# Side-chain swaps in a nanobody against a Mut7-C RNase domain-containing protein

The starting design is a 119-residue nanobody (VHH) modelled against a Mut7-C RNase domain-containing protein from an unclassified Nitrospinota bacterium. All structures and binding outcomes described here are computed predictions, and none comes from an assay.

Target sequence, possibly a single domain of the protein: MKFIVDLTMGRLAKWLRIAGYDTVFYNSANLDKLIEIASKEGRMILTRNSGFIKKKKKTFEEKGIPFLLLTSDRVEDQLKGVAANFKLNLKGNPFTLCIDCNKPLVKISKEDVAGKVPEFVYQNYNEFVQCSNCKKIFWGGTHKERMEGIIKAVIEN

Starting design: QVQLVESGGGLVQAGGSLRLSCTASGRTGTPFRSAWFRQAPGKEREFLATVFSSDSRFYYMDSVKGRFTISRDKGKNTVYLQMDSLKPEDTAVYYCTAQFEKDPSKMYWGQGTQVTVSS

The two are predicted to dock like this:
């Protein structure tokens, strides 16, 4: 399942990527271009903008791309809504995509991260992944643990 | 409220055909958009085709265009997917969905029906 989100929903894009779902953040007000990308790439449109849906009703009908209107401004509620409506498995492939680049993460050995992460992180963590595009290194930490906790709460609630 | 039930799946030889059905119960009389998705083993669900109940418009993804036909029986709240020239890569669980124009925050899903295409 692939997604595209509008310019107001960049946080949701990051959380969907953490859960392993390919998600484009379309950071522009050009709604026709957003629909074009969604159609060409087979992406489900996620938006909070009810006016977008109404204004582009004929375009949606012509392109036939599924969309979901999200009514909450809380990202946890948004993630819960997407998962429920699209039957997502948020535990299926977590931490397989870079939250910034939307590109694959690959395992990297602890030896190869020496000097590339804070010393405290190096001393206390043994599992690291790296973005195949931006080369940013990720590890289990407060950020990861917080996001895992949020995903768990969405699944269990 | 709305319940969707798919049927018509099964085992078929490559080059064969199947017709899937999706029957809706519950809320009736309101136009909605219907679509088909599928999920192959070890893969994510993928969108296939859609039909708009209000004007009978159709859209197909390139992977199934010309081989699959979506249709609707308005009187029975039933949507069909005719699948022709089936290939082994069409093996998946097939799901129907429904969405109301007046409630775009909800999508309804069926339980799925298995389609297996043997070579």
């Amino acid at each position: 399942m692939k997604f595209i989100v509008d310019l107001t929903m960049g946080r949701l894009a990051k959380w969907l990527r953490i859960a392993g779902y390919d998600t484009v953040f379309y950071n522009s007000a050009n709604l026709d271009k957003l629909i074009e990308i969604a159609s060409k790439e087979g992406r489900m449109i996620l938006t909070r903008n009810s006016g977008f849906i109404k204004k582009k009703k004929k375009t949606f009908e012509e392109k036939g791309i599924p969309f979901l209107l999200l009514t909450s401004d809380r990202v946890e509620d948004q993630l819960k809504g997407v998962a429920a409506n699209f039957k997502l498995n948020l535990k299926g492939n977590p931490f397989t995509l870079c939250i910034d680049c939307n590109k694959p993460l690959v395992k990297i050995s602890k030896e190869d991260v020496a000097g590339k992460v804070p010393e405290f992180v190096y001393q206390n963590y043994n599992e690291f992944v790296q973005c195949s595009n931006c080369k940013k290194i990720f590890w289990g930490g407060t950020h990861k643990e917080r996001m895992e906790g949020i995903i768990k709460a969405v699944i269990e609630n | 409220q709305v319940q969707l039930v798919e049927s018509g799946g099964g085992l078929v030889q490559a080059g064969g055909s199947l017709r899937l059905s999706c029957t809706a119960s519950g809320r009736t009389g309101t136009p909605f958009r219907s679509a088909w998705f599928r999920q192959a083993p070890g893969k994510e669900r993928e969108f296939l085709a859609t039909v708009f109940s209000s004007d009978s418009r159709f859209y197909y993804m390139d992977s199934v265009k010309g081989r699959f036909t979506i249709s609707r029986d308005k009187g029975k709240n039933t949507v069909y997917l005719q699948m022709d020239s089936l290939k082994p890569e069409d093996t998946a669980v097939y799901y129907c969905t429904a969405q109301f124009e007046k409630d775009p925050s909800k999508m309804y899903w069926g339980q799925g029906t298995q389609v297996t295409v043997s070579s």

Residues are numbered sequentially along each chain, not by an antibody scheme. The binder's CDR3 lies along the target strand from F67 to L69, hydrogen-bonding to its backbone through binder Q99 and P104. CDR2 covers target F60 and E61 and the loop after their helix, while binder M107 and W109 meet target N85 and F86. The framework also takes part, with binder F37 and F47 resting on target M44 and P66.

## F52H and M107R

The first candidate combines F52H in CDR2 with M107R in CDR3 and gives a predicted loss against the start. Binder F52 originally leans on target F60, E61 and G64, and M107 on target F86. The candidate cannot be placed reliably, so its new contacts are unknown. Both swaps make a nonpolar side chain more polar, and either could be responsible.

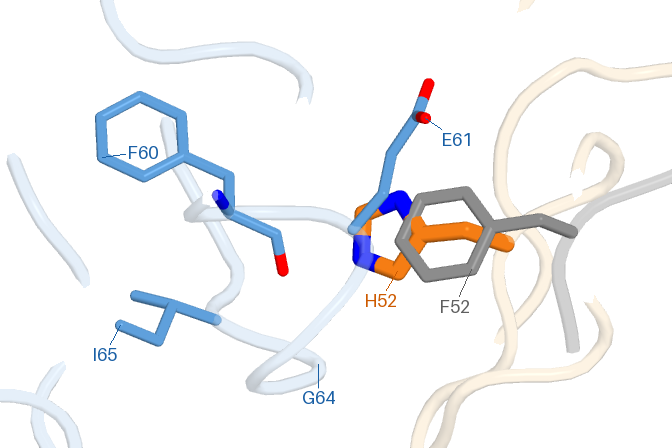
Binder swap F52H beside target F60, E61, G64 and I65, with the old side chain gray, the new one orange and target residues blue. Here and below, any dashes link polar atoms that lie close in one sampled model; the text counts only contacts that most of the models share.

## T50Y

T50Y, in CDR2, leaves predicted binding about the same. Threonine touches only target G64, whereas tyrosine extends across G64, I65 and P66 and hydrogen-bonds to the backbone of G64 and I65. Binder Y59 meanwhile loses target K63. The wider reach brings no evident benefit, and the start remains the running best.

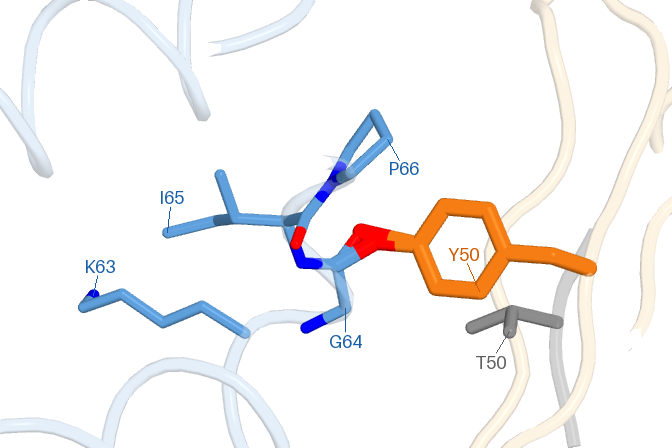
Binder swap T50Y with target K63, G64, I65 and P66.

## E101W

The CDR3 swap E101W brings a predicted gain. Glutamate forms a salt bridge with target K57; tryptophan gives this up but stays against the lysine and also reaches target I53 and F67. Covering these nonpolar surfaces with a broad ring plausibly outweighs the lost charge pair. Elsewhere, binder E44 gains a hydrogen bond to target Y21, binder D55 no longer sits near the like-charged target E61, and binder Y59 leaves target K63. This candidate becomes the running best.

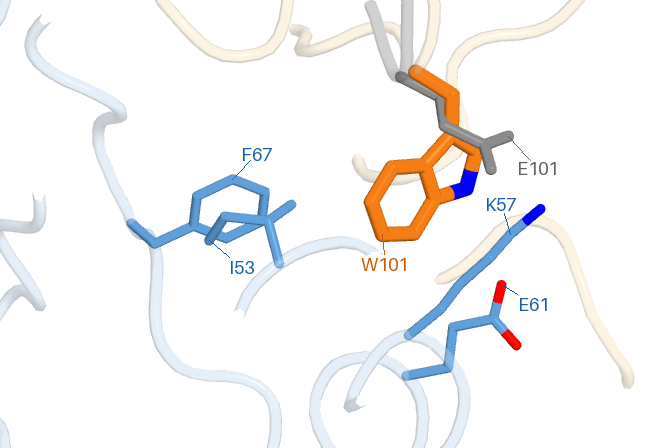
Binder swap E101W with target I53, K57, E61 and F67.

## Y59L and S105G

Pairing Y59L in CDR2 with S105G in CDR3 produces a large predicted loss. In the running best, binder Y59 hydrogen-bonds to the backbone of target S39 and lies against G64 and I65, while binder S105 touches target L69. No dependable binding mode emerges for the candidate. Leucine lacks the tyrosine hydroxyl and glycine may loosen CDR3, but these possible causes cannot be separated.

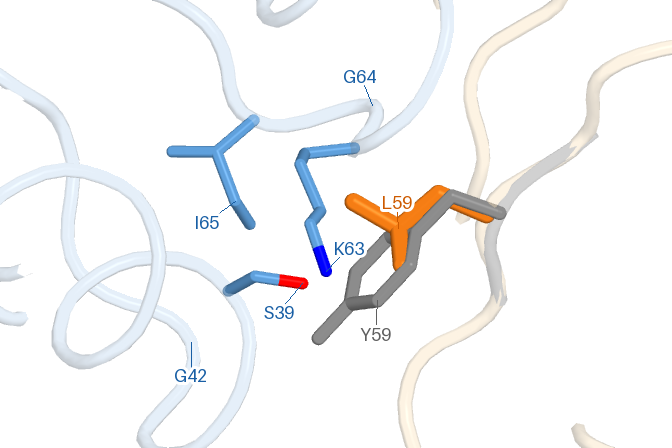
Binder swap Y59L, laid onto the earlier design's pose, with target S39, G42, K63, G64 and I65.

## F32L

With F32L in CDR1, the prediction is essentially unchanged. Leucine meets target F67 as phenylalanine does, and binder W101 picks up target F60. An aromatic ring therefore seems unnecessary for this contact, though the swap is not kept.

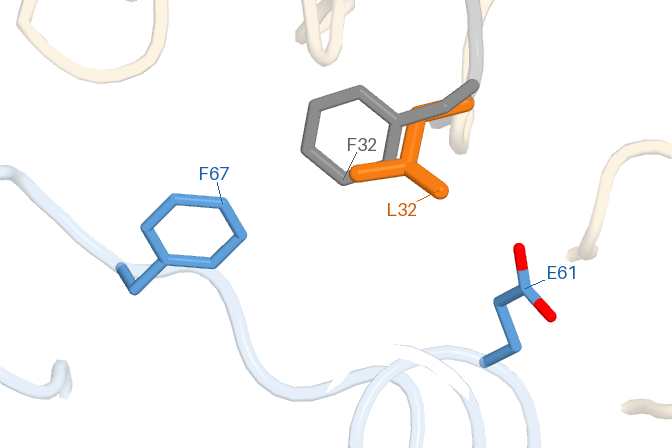
Binder swap F32L with target E61 and F67.

## S54G and S105N

S54G in CDR2 and S105N in CDR3 together lead to a predicted loss. Glycine removes the hydrogen bond from binder S54 to target E61, while asparagine retains serine's contact with target L69. Binder Y59 also slips off target I65. The missing hydrogen bond is a reasonable suspect, although the asparagine may contribute.

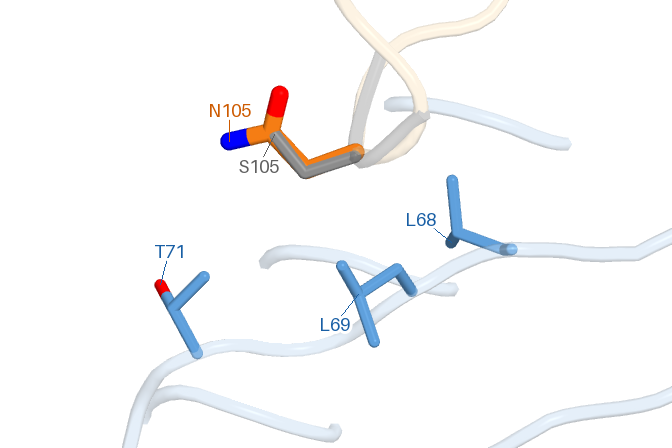
Binder swap S105N with target L68, L69 and T71.

## P104L and S105T

The neighbouring CDR3 swaps P104L and S105T yield a predicted gain. Leucine preserves proline's contacts with target F67 and L69, including the main-chain hydrogen bond to L69, and adds I53, which proline no longer reaches after E101W. Threonine stays on target L69 and adds a backbone hydrogen bond to target N85, while binder W101 loses target F67. The larger side chains probably fill this hydrophobic patch more fully, though neither can be credited alone. Both join E101W in the running best.

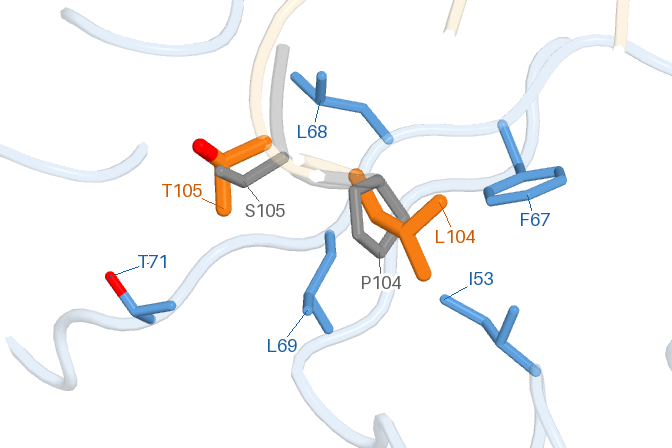
Binder swaps P104L and S105T with target I53, F67, L68, L69 and T71.

## F58N and M107R

Combining F58N in CDR2 with M107R in CDR3 results in a large predicted loss. Binder F58 has no persistent target contact, whereas M107 sits against target N85 and F86 and bonds to N85 through its backbone. The candidate finds no convincing placement. Since this also happens with the earlier M107R pair, a charge beside target F86 looks unfavorable, although arginine is never tested alone.

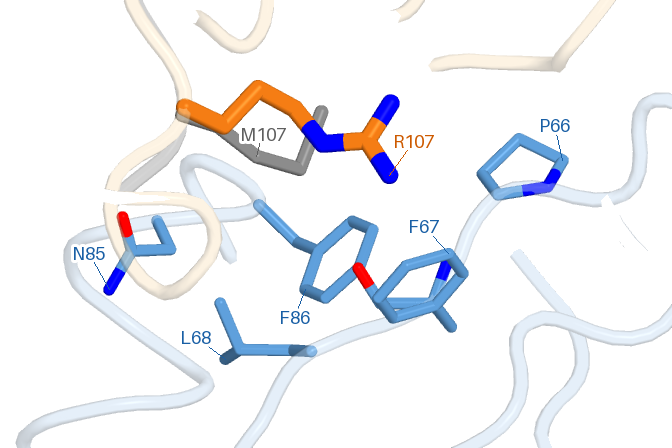
Binder swap M107R, laid onto the earlier design's pose, with target P66, F67, L68, N85 and F86.

## Y59K and Q99K

Y59K in CDR2 and Q99K in CDR3 cause a large predicted loss. Both original side chains hydrogen-bond to the target backbone, binder Y59 at target S39 and binder Q99 at target F67. The new complex is too uncertain to show what the lysines do. They may fail to reproduce that geometry while bringing charges that are costly to bury.

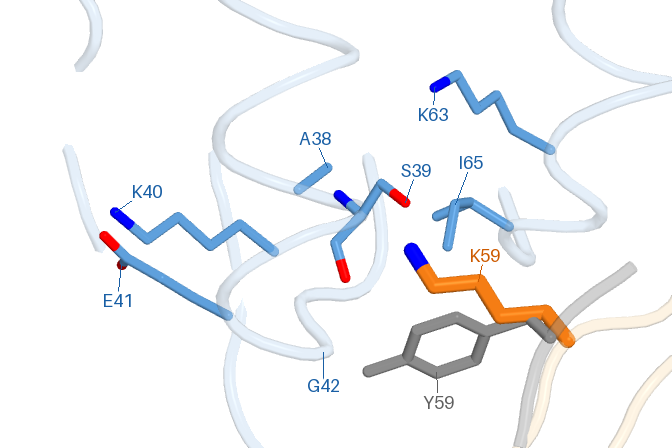
Binder swap Y59K, laid onto the earlier design's pose, with target residues including S39, G42, K63 and I65.

## F32V and L104R

For F32V in CDR1 with L104R in CDR3, the outcome is a predicted loss. The shorter valine no longer holds target F67. Arginine keeps target F67 and the main-chain bond to L69, but gives up leucine's side-chain contacts with I53 and L69. Both swaps thin the cover over the same hydrophobic patch, which likely explains the result.

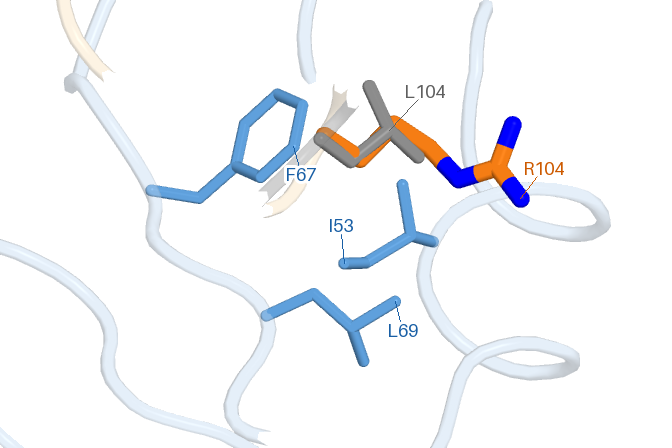
Binder swap L104R with target I53, F67 and L69.

## T105I and M107F

Two CDR3 swaps, T105I and M107F, give a predicted loss. Isoleucine still touches target L69, but the backbone bond from this position to target N85 disappears. Phenylalanine retains methionine's contacts with target N85 and F86. Farther away, binder F47 leaves target P66, binder Y59 loses its bond to target S39, and binder W101 gains target E61. The added bulk may shift the whole nanobody slightly.

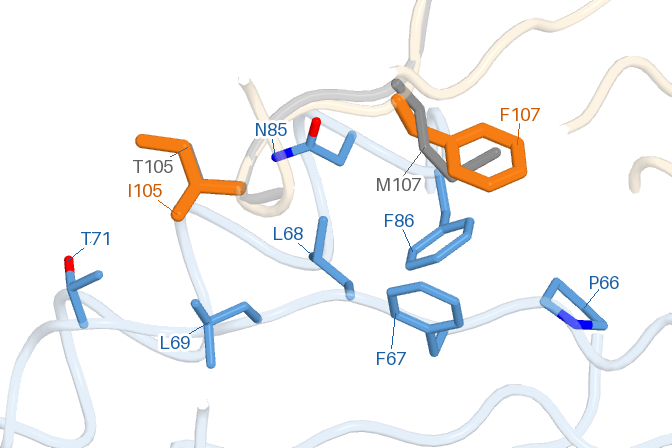
Binder swaps M107F and T105I with target residues including L68, L69, N85 and F86.

## R33E and T50D

Introducing R33E in CDR1 and T50D in CDR2 brings a large predicted loss. In the running best, binder R33 rests on target P66, and binder T50 hydrogen-bonds to the backbone of target G64. The candidate has no trustworthy docked arrangement. Carboxylates plausibly suit this loop poorly, since they cannot donate hydrogen bonds to its carbonyls and may repel each other.

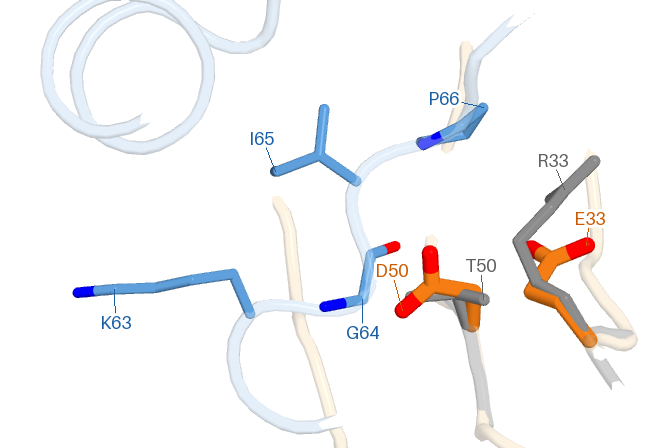
Binder swaps R33E and T50D, laid onto the earlier design's pose, with target K63, G64, I65 and P66.

## F52R and W101D

F52R in CDR2 with W101D in CDR3 makes little predicted difference. Arginine gives up target F60 and G64 but forms a salt bridge with E61, while aspartate loses tryptophan's hold on target I53 and K57. Binder R33 gains a hydrogen bond to the backbone of target G64. The new polar contacts may offset the lost nonpolar ones. Neither swap is carried forward.

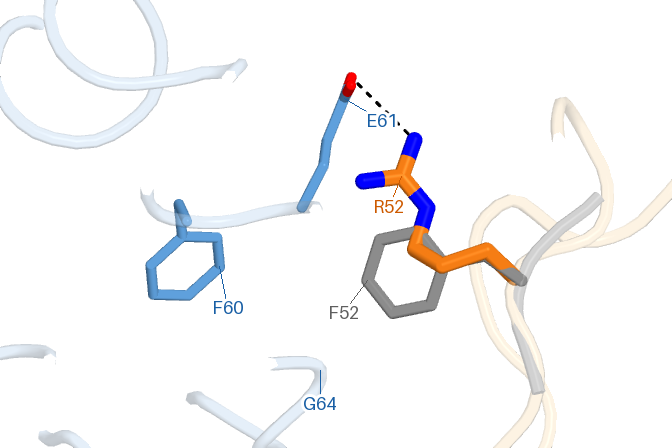
Binder swap F52R with target F60, E61 and G64.

## M107L

The CDR3 swap M107L is predicted to be roughly neutral. Leucine keeps the backbone bond to target N85 and the contact with F86, though it no longer lies against N85. A similarly sized aliphatic side chain appears sufficient here, and the running best retains methionine.

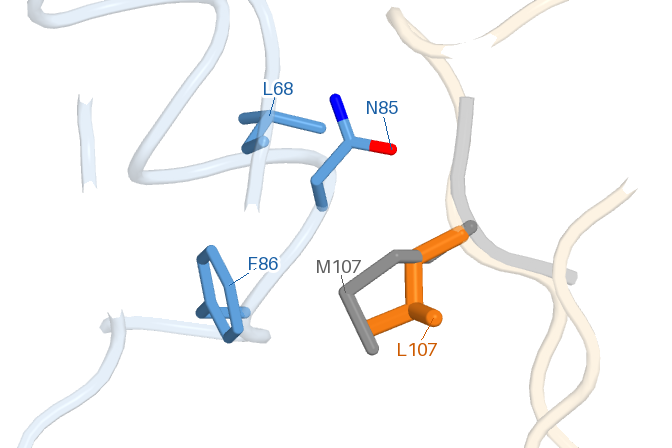
Binder swap M107L with target L68, N85 and F86.

## D55S and F58T

Within CDR2, D55S and F58T produce a predicted gain. Neither original residue contacts the target steadily; afterwards, serine only grazes target E61 and threonine still has no stable partner. Binder F32 gains target K57, and binder F37 loses target M44. Removing a negative charge near target E61 may help, but the contacts do not clearly explain the gain. Both swaps enter the running best.

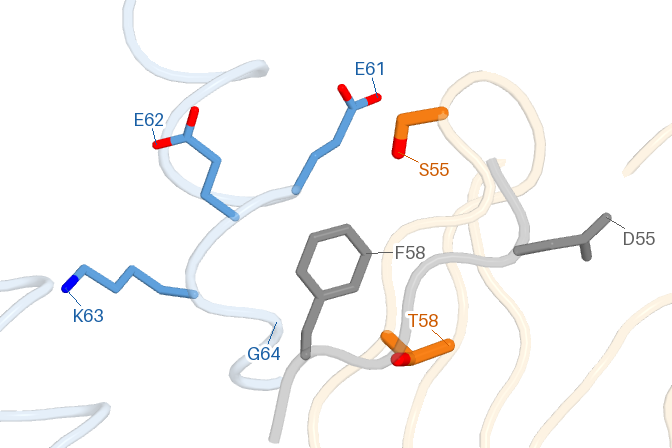
Binder swaps F58T and D55S with target E61, E62, K63 and G64.

## F52R and K106A

The candidate carrying F52R in CDR2 and K106A in CDR3 shows a predicted loss. Arginine leaves target F60 and G64, lying against E61 and E62 and bonding to the E62 backbone without a salt bridge. Alanine, like lysine, only brushes target L68 and N85. Binder R33 and Y59 gain contacts, but binder R57 loses target E61 and E62, and binder F32 loses target K57. The new arginine may displace binder R57, although an effect of K106A cannot be excluded.

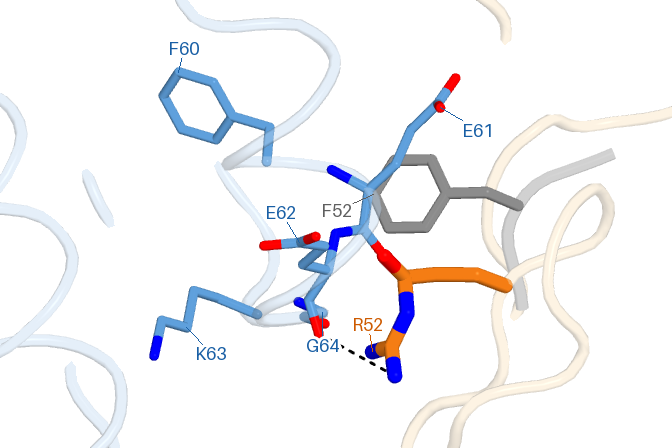
Binder swap F52R with target F60, E61, E62, K63 and G64.

## The final design: D55S, F58T, E101W, P104L and S105T

The overall best design carries these five swaps and represents a large predicted gain over the start. Its interface is modelled with moderate confidence.

Final design: QVQLVESGGGLVQAGGSLRLSCTASGRTGTPFRSAWFRQAPGKEREFLATVFSSSSRTYYMDSVKGRFTISRDKGKNTVYLQMDSLKPEDTAVYYCTAQFWKDLTKMYWGQGTQVTVSS

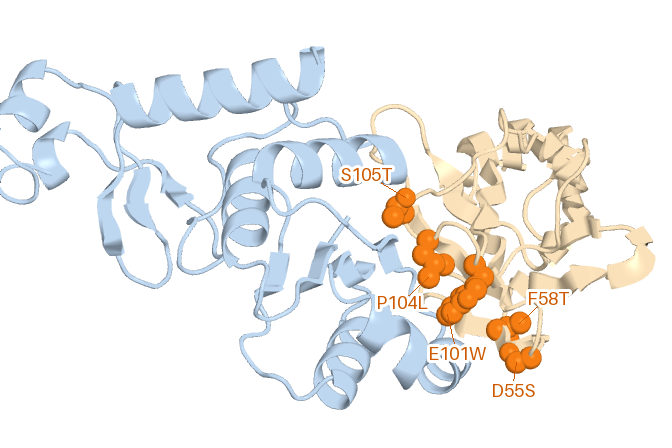
The whole final complex, with the target pale blue, the binder pale orange and side chains that differ from the start as orange spheres.

## What the predictions favor

The predictions favor nonpolar cover over target I53, F67 and L69, backed by hydrogen bonds to the strand's backbone from binder Q99 and L104. Leucine at binder position 104 does best paired with threonine at 105, and position 32 accepts phenylalanine or leucine. Tryptophan at 101 is preferred to glutamate, though aspartate is tolerated alongside F52R. Near target N85 and F86, methionine or leucine suits binder position 107, next to the unvaried W109.

Along the target's F60 to P66 segment, the favored binder keeps R33, threonine or tyrosine at 50, phenylalanine at 52, and the hydroxyl-bearing S54 and Y59, with small neutral residues at 55 and 58.

The predictions disfavor positive charge at binder positions 104 and 107, lysines at 59 and 99, acids at 33 and 50, added bulk at 105 and 107 together, and swaps that remove the hydrogen bonds of S54 or Y59. These cautions all come from paired swaps, so they apply more firmly to the combinations tried than to any single residue.